Design review: a nanobody against the cupin domain of an alphaproteobacterial (S)-ureidoglycine aminohydrolase

Target, cupin domain-containing protein: MATPSIVSFDSVSPEREESLPAAEKLISGTPHQLTENIYEGASGKFFTGFWSSDIGKWHVNYDGEEEFCHILEGEIILTSTEGEAQEFRAGDRFVVPAGFTGTWETVVPCKKLYVISLVG
Starting binder, a 117-residue nanobody: QVQLVESGGGLVQSGDSLRLSCTASGRIVNVIRMGWYRQAPGKRRELVADISAVDIPRYADSVKGRFTISRDNTKDTVYLQMNSLKPEDTAVYYCNAERLFRTSEYWGKGTQVTVSS

Residues are numbered sequentially along each chain, so nanobody positions do not follow an antibody scheme. Every structure and every binding change described here was computed by a structure prediction model, not measured.

The target site is mostly strand. Its greasy center includes Phe47, Trp51, Tyr114, Ile116 and Leu118, bordered by the acids Glu15, Glu17, Asp63 and Glu65, with Lys45 on a loop to one side. In the starting model, the binder's CDR3 supplied Leu100 and Phe101 to the center and Arg99 to Glu17. From CDR1, Asn30 hydrogen-bonded to Asn37, Ile32 sat against Phe47 and Leu118, and Arg33 reached the backbone of Asp63. CDR2 placed Val54 and Ile56 near Lys45 and Gly120.

Step 1 combined Arg58Asp, Phe101Tyr and Thr103Ile. In the binder, Arg58 (CDR2) only grazed Asp63. Phe101 (CDR3) lay among Thr35, Trp51, Lys112, Tyr114 and Ile116, and its backbone hydrogen-bonded to Ser19; Thr103 hydrogen-bonded to Glu17. The variant was predicted to bind more weakly, so the starting design remained the incumbent. Its placement was too uncertain for new contacts to be read. An acid at position 58, facing Asp63, may have contributed through charge repulsion.

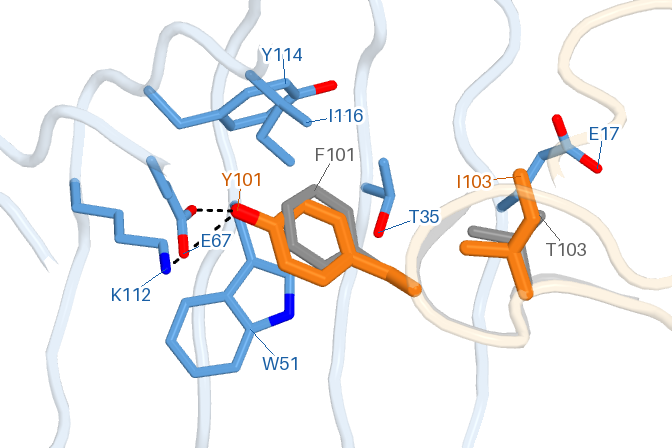
Phe101Tyr and Thr103Ile near target residues Glu17, Trp51 and Tyr114, with the old side chains gray, the new ones orange and the target's blue. Dashes in these pictures mark polar contacts in a single prediction; a bond that most other predictions lack is treated as absent in the text.

Step 2 took the starting design and introduced Ser52Leu, Arg99Lys and Phe101Met. Ser52 (CDR2) had no steady contact, Arg99 (CDR3) formed a salt bridge with Glu17, and Phe101 held the central position just described. This version was superior by the score and became the incumbent. Leu52 now rested against Gly64 and Leu118, Lys99 kept the salt bridge, and Met101 still covered Trp51, Lys112, Tyr114 and Ile116. Asp55 also gained a salt bridge with Lys45. The added greasy contact from Leu52 is a plausible contributor, though the three mutations were not separated.

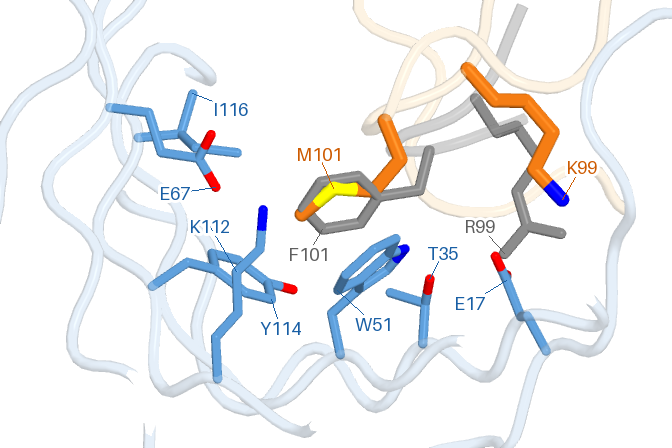
Arg99Lys and Phe101Met beside target residues Glu17, Trp51, Lys112, Tyr114 and Ile116.

Step 3 was Val54Pro alone. Val54, in CDR2, made only marginal contact with Ser43. The mutant was predicted to bind more weakly, and the incumbent stayed. Pro54 did reach Lys45, but neighboring Ala53, Asp55 and Ile56 all lost their contacts with that same lysine. Proline's rigidity may have disturbed the loop.

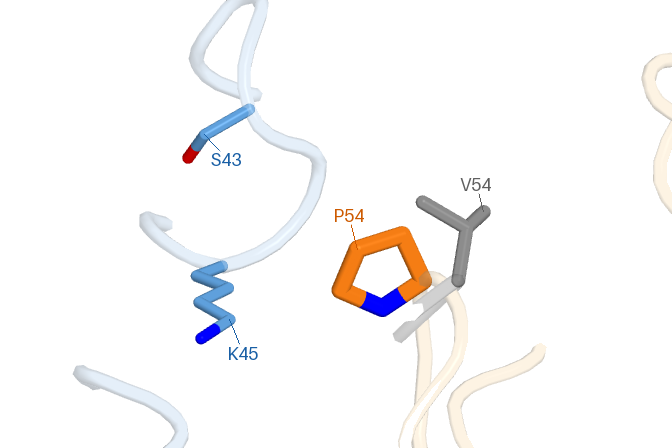
Val54Pro near target residues Ser43 and Lys45.

Step 4 joined Arg27Gly, Val54Ile and Arg58Asn. Arg27 (CDR1) had no steady contact, Val54 was still marginal, and Arg58 formed a salt bridge with Asp63. By the score the result was far inferior, and the incumbent was kept. No reliable placement emerged, so contacts cannot explain the drop directly. Removing two positive charges from a binder that faces several acids is a likely factor.

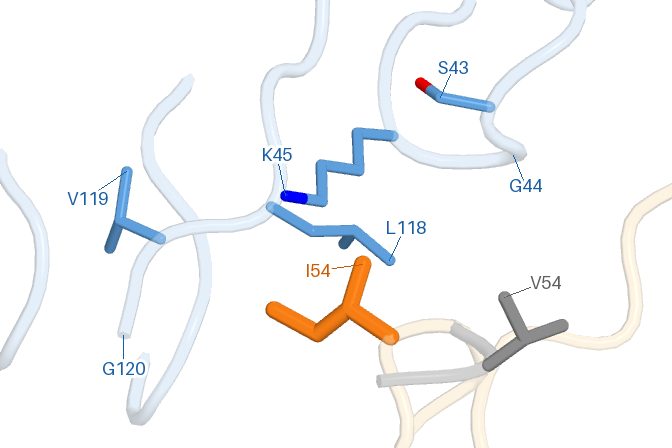
Val54Ile near target residues Ser43, Lys45, Leu118 and Gly120.

Step 5 changed two CDR1 residues, Asn30Leu and Ile32Val. Asn30 hydrogen-bonded to Asn37, while Ile32 sat against Phe47 and Leu118. The pair was predicted to bind more tightly and was adopted as the incumbent. Leu30 exchanged the hydrogen bond for contact with Asn37 and Phe47, and the smaller Val32 kept both of its partners. The backbone of Met101 gained a hydrogen bond to Glu65, although Arg102 lost its salt bridge there. Greater greasy contact with Phe47 probably helped.

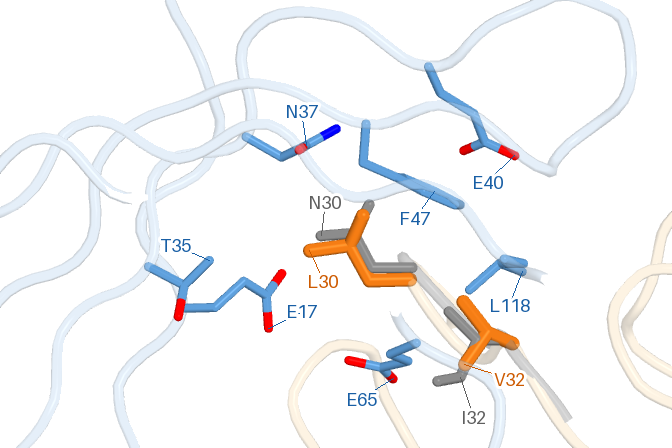
Asn30Leu and Ile32Val near target residues Asn37, Phe47 and Leu118.

Step 6 was Glu98Val, at the start of CDR3, where the glutamate had no steady contact with the target. The mutant was superior by the score, and Val98 entered the incumbent. It touched nothing on the target either, so the contacts do not explain the gain.

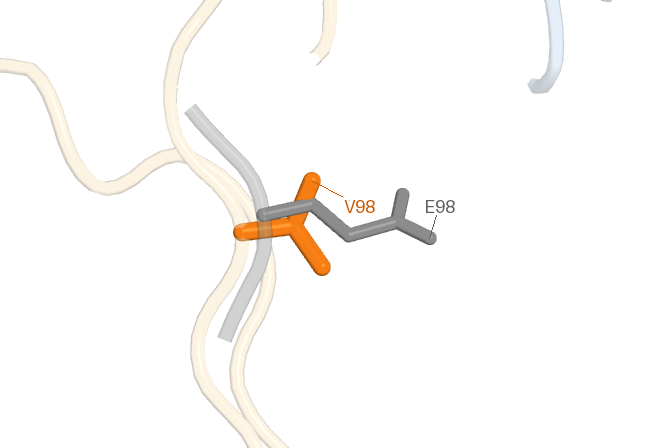
Glu98Val, with no target residue close enough to be drawn.

Step 7 paired Leu52Tyr with Leu100Ser. Leu52 lay against Gly64 and Leu118; Leu100 (CDR3) was buried against Phe47, Tyr114 and Ile116. The double mutant was predicted to bind far more weakly, leaving the incumbent in place. Tyr52 kept its neighbors and added a hydrogen bond to the backbone of Gly64, but Ser100 gave up the greasy contacts for a hydrogen bond to Glu65. The whole binder also shifted, costing Arg27 its salt bridge with Glu15 and Arg33 its hydrogen bond to the backbone of Asp63. A small polar residue in a greasy pocket is the likelier culprit, but the pair was not separated.

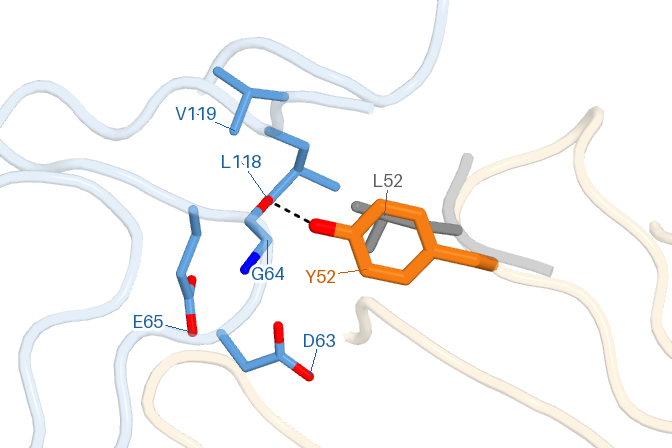
Leu52Tyr near target residues Asp63, Gly64 and Leu118.

Step 8 returned to Val54Pro, now on the updated incumbent, where Val54 had no steady contact. The score was essentially level, and the incumbent was retained. Pro54 again met Lys45 and Ala53 again let go of it, but this time the Asp55 and Ile56 contacts were not lost. That may be why the same mutation was tolerated here.

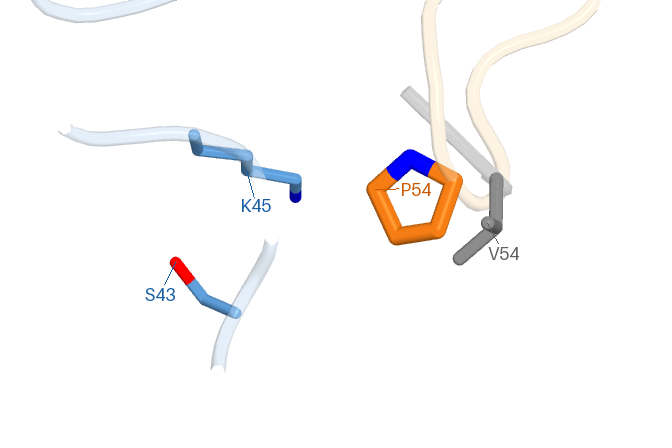
Val54Pro near target residues Ser43 and Lys45, in the later background.

Step 9 brought together Ile28Thr, Val29Phe and Arg58Lys. Neither Ile28 nor Val29, both in CDR1, had a steady contact, whereas Arg58 held its salt bridge with Asp63. The trio was predicted to bind more tightly and became the incumbent. Phe29 now lay against Glu15 and Glu17, Lys58 preserved the salt bridge, and Thr28 remained without contact. Arg27 gained a hydrogen bond to the backbone of Arg16, while framework Lys75 lost a salt bridge with Glu40. The larger surface of Phe29 is a reasonable explanation, though not an isolated one.

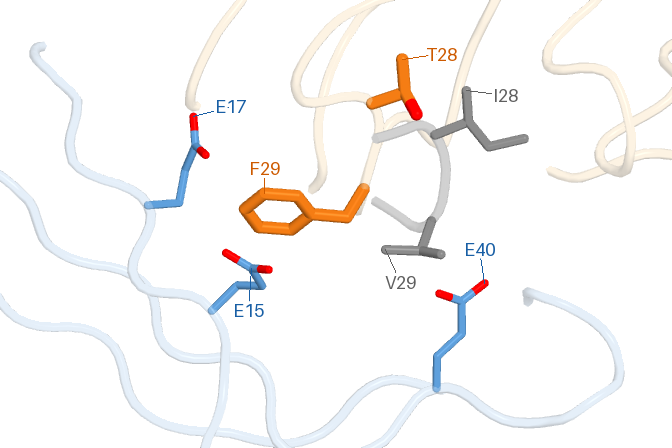
Ile28Thr and Val29Phe near target residues Glu15, Glu17 and Glu40.

Step 10 tested Val32Ile, Lys99Thr and Met101His. Val32 touched Phe47 and Leu118, Lys99 had its salt bridge with Glu17, and Met101 covered Trp51, Tyr114 and Ile116 while its backbone hydrogen-bonded to Glu65. The variant was far inferior by the score, so nothing was carried forward. Ile32 kept both contacts, Thr99 had none, and His101 lost Ile116 and the backbone hydrogen bond. The missing positive charge opposite Glu17 probably mattered, together with a more polar residue at 101.

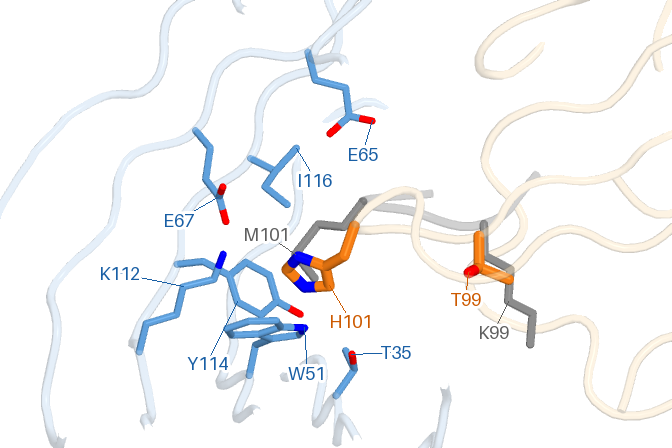
Lys99Thr and Met101His near target residues Trp51, Glu65, Tyr114 and Ile116.

Step 11 grouped Arg27Asn, Ala53Pro and Tyr106Arg. Arg27 formed salt bridges with Glu15 and Glu17 and a hydrogen bond to the backbone of Arg16; Ala53 sat against Lys45; Tyr106 (CDR3) was only close to Glu17. Predicted binding was far weaker, and the incumbent held. Asn27 kept just a hydrogen bond to Glu17, Arg106 found no steady partner, and the salt bridges Arg33–Asp63 and Asp55–Lys45 disappeared. The lost charge pairing is the likeliest reason, whichever mutation set it off.

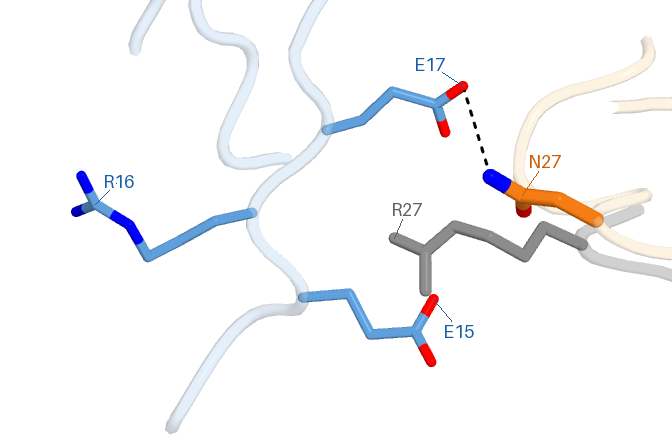
Arg27Asn near target residues Glu15, Arg16 and Glu17.

Step 12 trimmed two side chains, Ala53Gly and Arg102Gly. Ala53 rested on Lys45, and Arg102 (CDR3) was loosely near Asn61, Asp63 and Glu65. The score hardly moved, and the incumbent stayed. Both glycines made only slight contact, which suggests that neither original side chain contributed much.

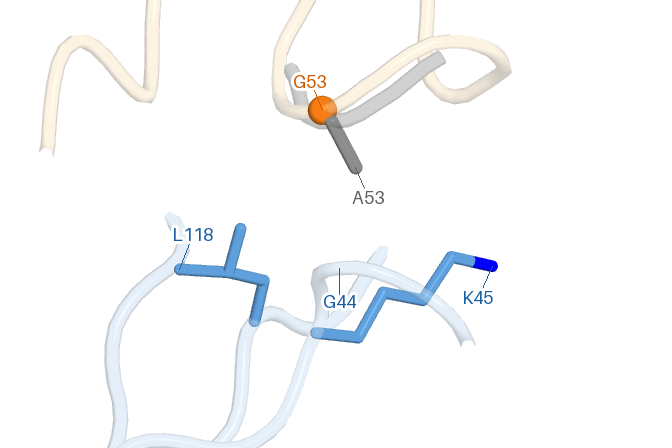
Ala53Gly near target residues Gly44, Lys45 and Leu118.

Step 13 consisted of Arg27Ser, Ile56Leu and Leu100Ile. Arg27 had its two salt bridges, Ile56 (CDR2) lay against Lys45, Val119 and Gly120, and Leu100 filled the space by Phe47, Tyr114 and Ile116. The combination was predicted to bind more weakly and was set aside. Ser27 touched nothing steadily, Leu56 kept all its contacts, and Ile100 lost Tyr114. Loss of the arginine's charge is the most visible deficit.

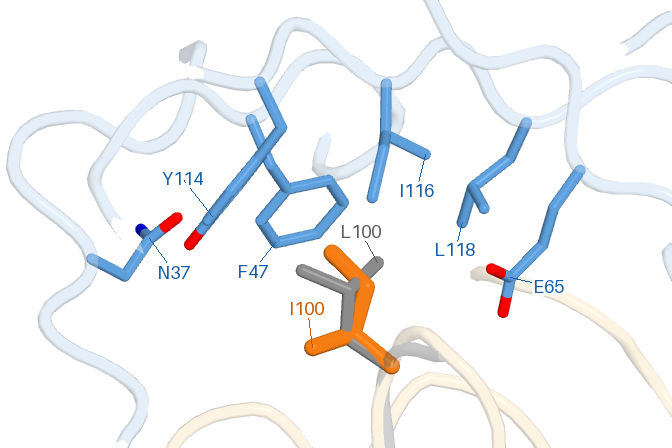
Leu100Ile near target residues Phe47, Tyr114 and Ile116.

Step 14 put Phe29Tyr, Leu30Lys and Leu52Tyr together. Phe29 lay against Glu15 and Glu17, Leu30 against Asn37 and Phe47, and Leu52 against Gly64 and Leu118. By the score it was far inferior, and the incumbent remained. The model gave no dependable placement, so no new contacts can be described. A charged lysine in place of Leu30, beside Phe47, may have been costly.

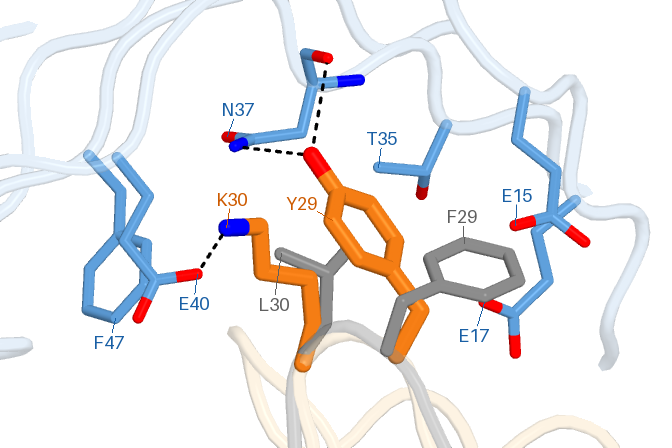
Phe29Tyr and Leu30Lys near target residues Glu15, Glu17, Asn37 and Phe47.

Step 15 comprised Arg33Tyr, Leu52Phe and Ile56Ser. Arg33 paired with Asp63 through a salt bridge and a hydrogen bond to its backbone; Leu52 and Ile56 held the greasy contacts already described. Far weaker binding was predicted, and the incumbent was unchanged. Tyr33 moved to Glu65, Phe52 spread over Lys45, Leu118, Val119 and Gly120, and Ser56 kept only a hydrogen bond to Lys45. Lys58 also lost its salt bridge with Asp63. With Arg33 gone too, that acid had no salt bridge left from either position, a probable cause.

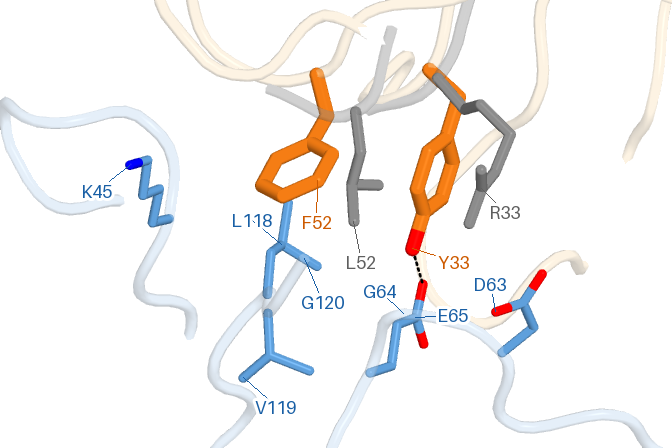
Arg33Tyr and Leu52Phe near target residues Asp63, Gly64, Glu65 and Leu118.

Step 16 assembled Arg27Tyr, Asp55Gly and Tyr106Arg. Arg27 was bound to Glu15 and Glu17, Asp55 (CDR2) formed a salt bridge with Lys45, and Tyr106 was merely near Glu17. The outcome was far inferior by the score, and the incumbent survived. Tyr27 still touched both glutamates, with a hydrogen bond to Glu15, but Gly55 and Arg106 had no steady contacts. Losing charge pairs at both 27 and 55 fits the result.

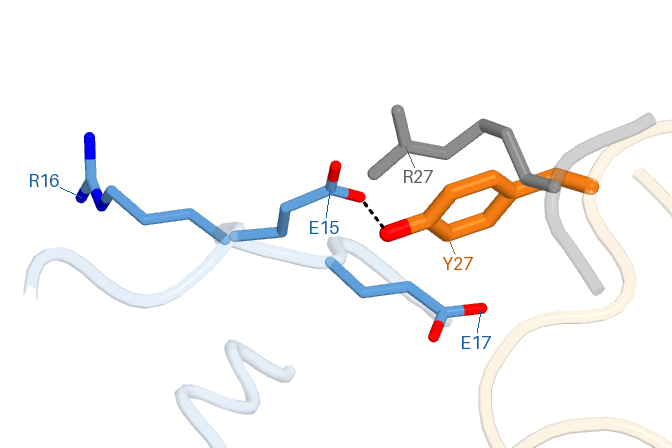
Arg27Tyr near target residues Glu15, Arg16 and Glu17.

Step 17 was Asp55Ala alone, removing the partner of Lys45. The mutant was predicted to bind far more weakly, and the incumbent stood. Ala55 had no steady contact, Leu52 lost Gly64 and Leu118, and Ala53 lost Lys45. The missing negative charge opposite Lys45 is the natural explanation, since nothing else was mutated.

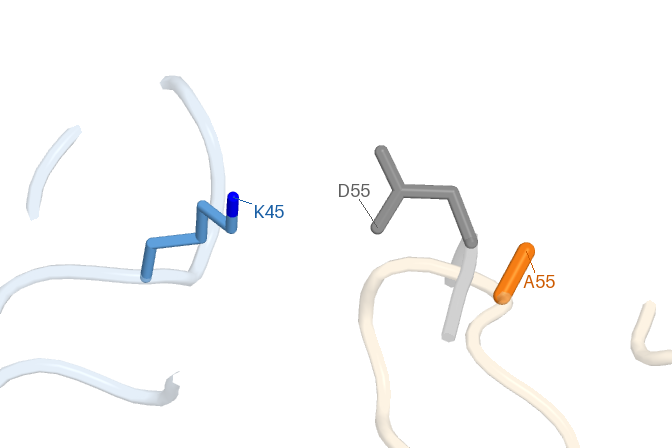
Asp55Ala near target residue Lys45.

The best design overall was therefore the incumbent set at step 9. It carries Ile28Thr, Val29Phe, Asn30Leu, Ile32Val, Ser52Leu, Arg58Lys, Glu98Val, Arg99Lys and Phe101Met, and is predicted to bind far more tightly than the start.

Final design: QVQLVESGGGLVQSGDSLRLSCTASGRTFLVVRMGWYRQAPGKRRELVADILAVDIPKYADSVKGRFTISRDNTKDTVYLQMNSLKPEDTAVYYCNAVKLMRTSEYWGKGTQVTVSS

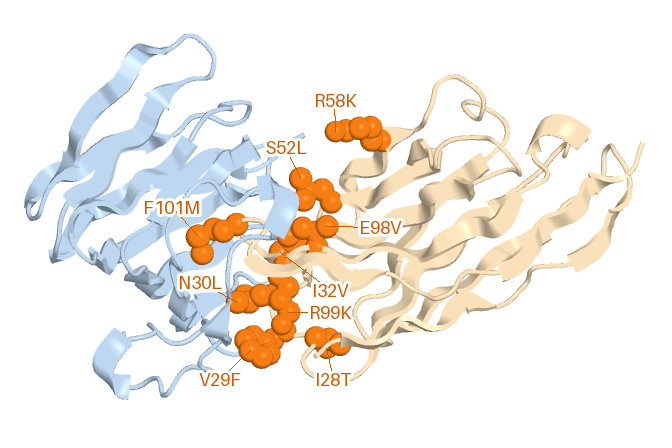
The whole final complex, target pale blue and binder pale orange, with the side chains that differ from the start as orange spheres.

What this target wants from a binder, as far as the predictions show, is a greasy core ringed by matched charges. For the core, they favor Leu100 against Phe47, Tyr114 and Ile116, and Met101 against Trp51, Tyr114 and Ile116, supported by Leu30, Val32, Leu52 and Ile56. Serine at 100, histidine at 101, lysine at 30 and serine at 56 all appeared in losing groups, so polar replacements there look risky. Tyrosine and phenylalanine at 52 also fared badly, but never alone.

Around the core, the predictions favor positive side chains facing the acids: Arg27 toward Glu15 and Glu17, Lys99 toward Glu17, and Arg33 and Lys58 toward Asp63. Every uncharged replacement tried at 27, 33 or 99 came in a losing group, as did both asparagine and aspartate at 58. Asp55, opposite Lys45, has the clearest support, because its removal was tested alone. Phe29 adds useful contact with the two glutamates.

Positions 53 and 102 appear forgiving, since glycine at both left the score level. Proline at 54 depended on the background, and the benefit of Val98 remains unexplained. The main things to avoid are unpairing a charge at the rim and placing polar groups in the greasy center.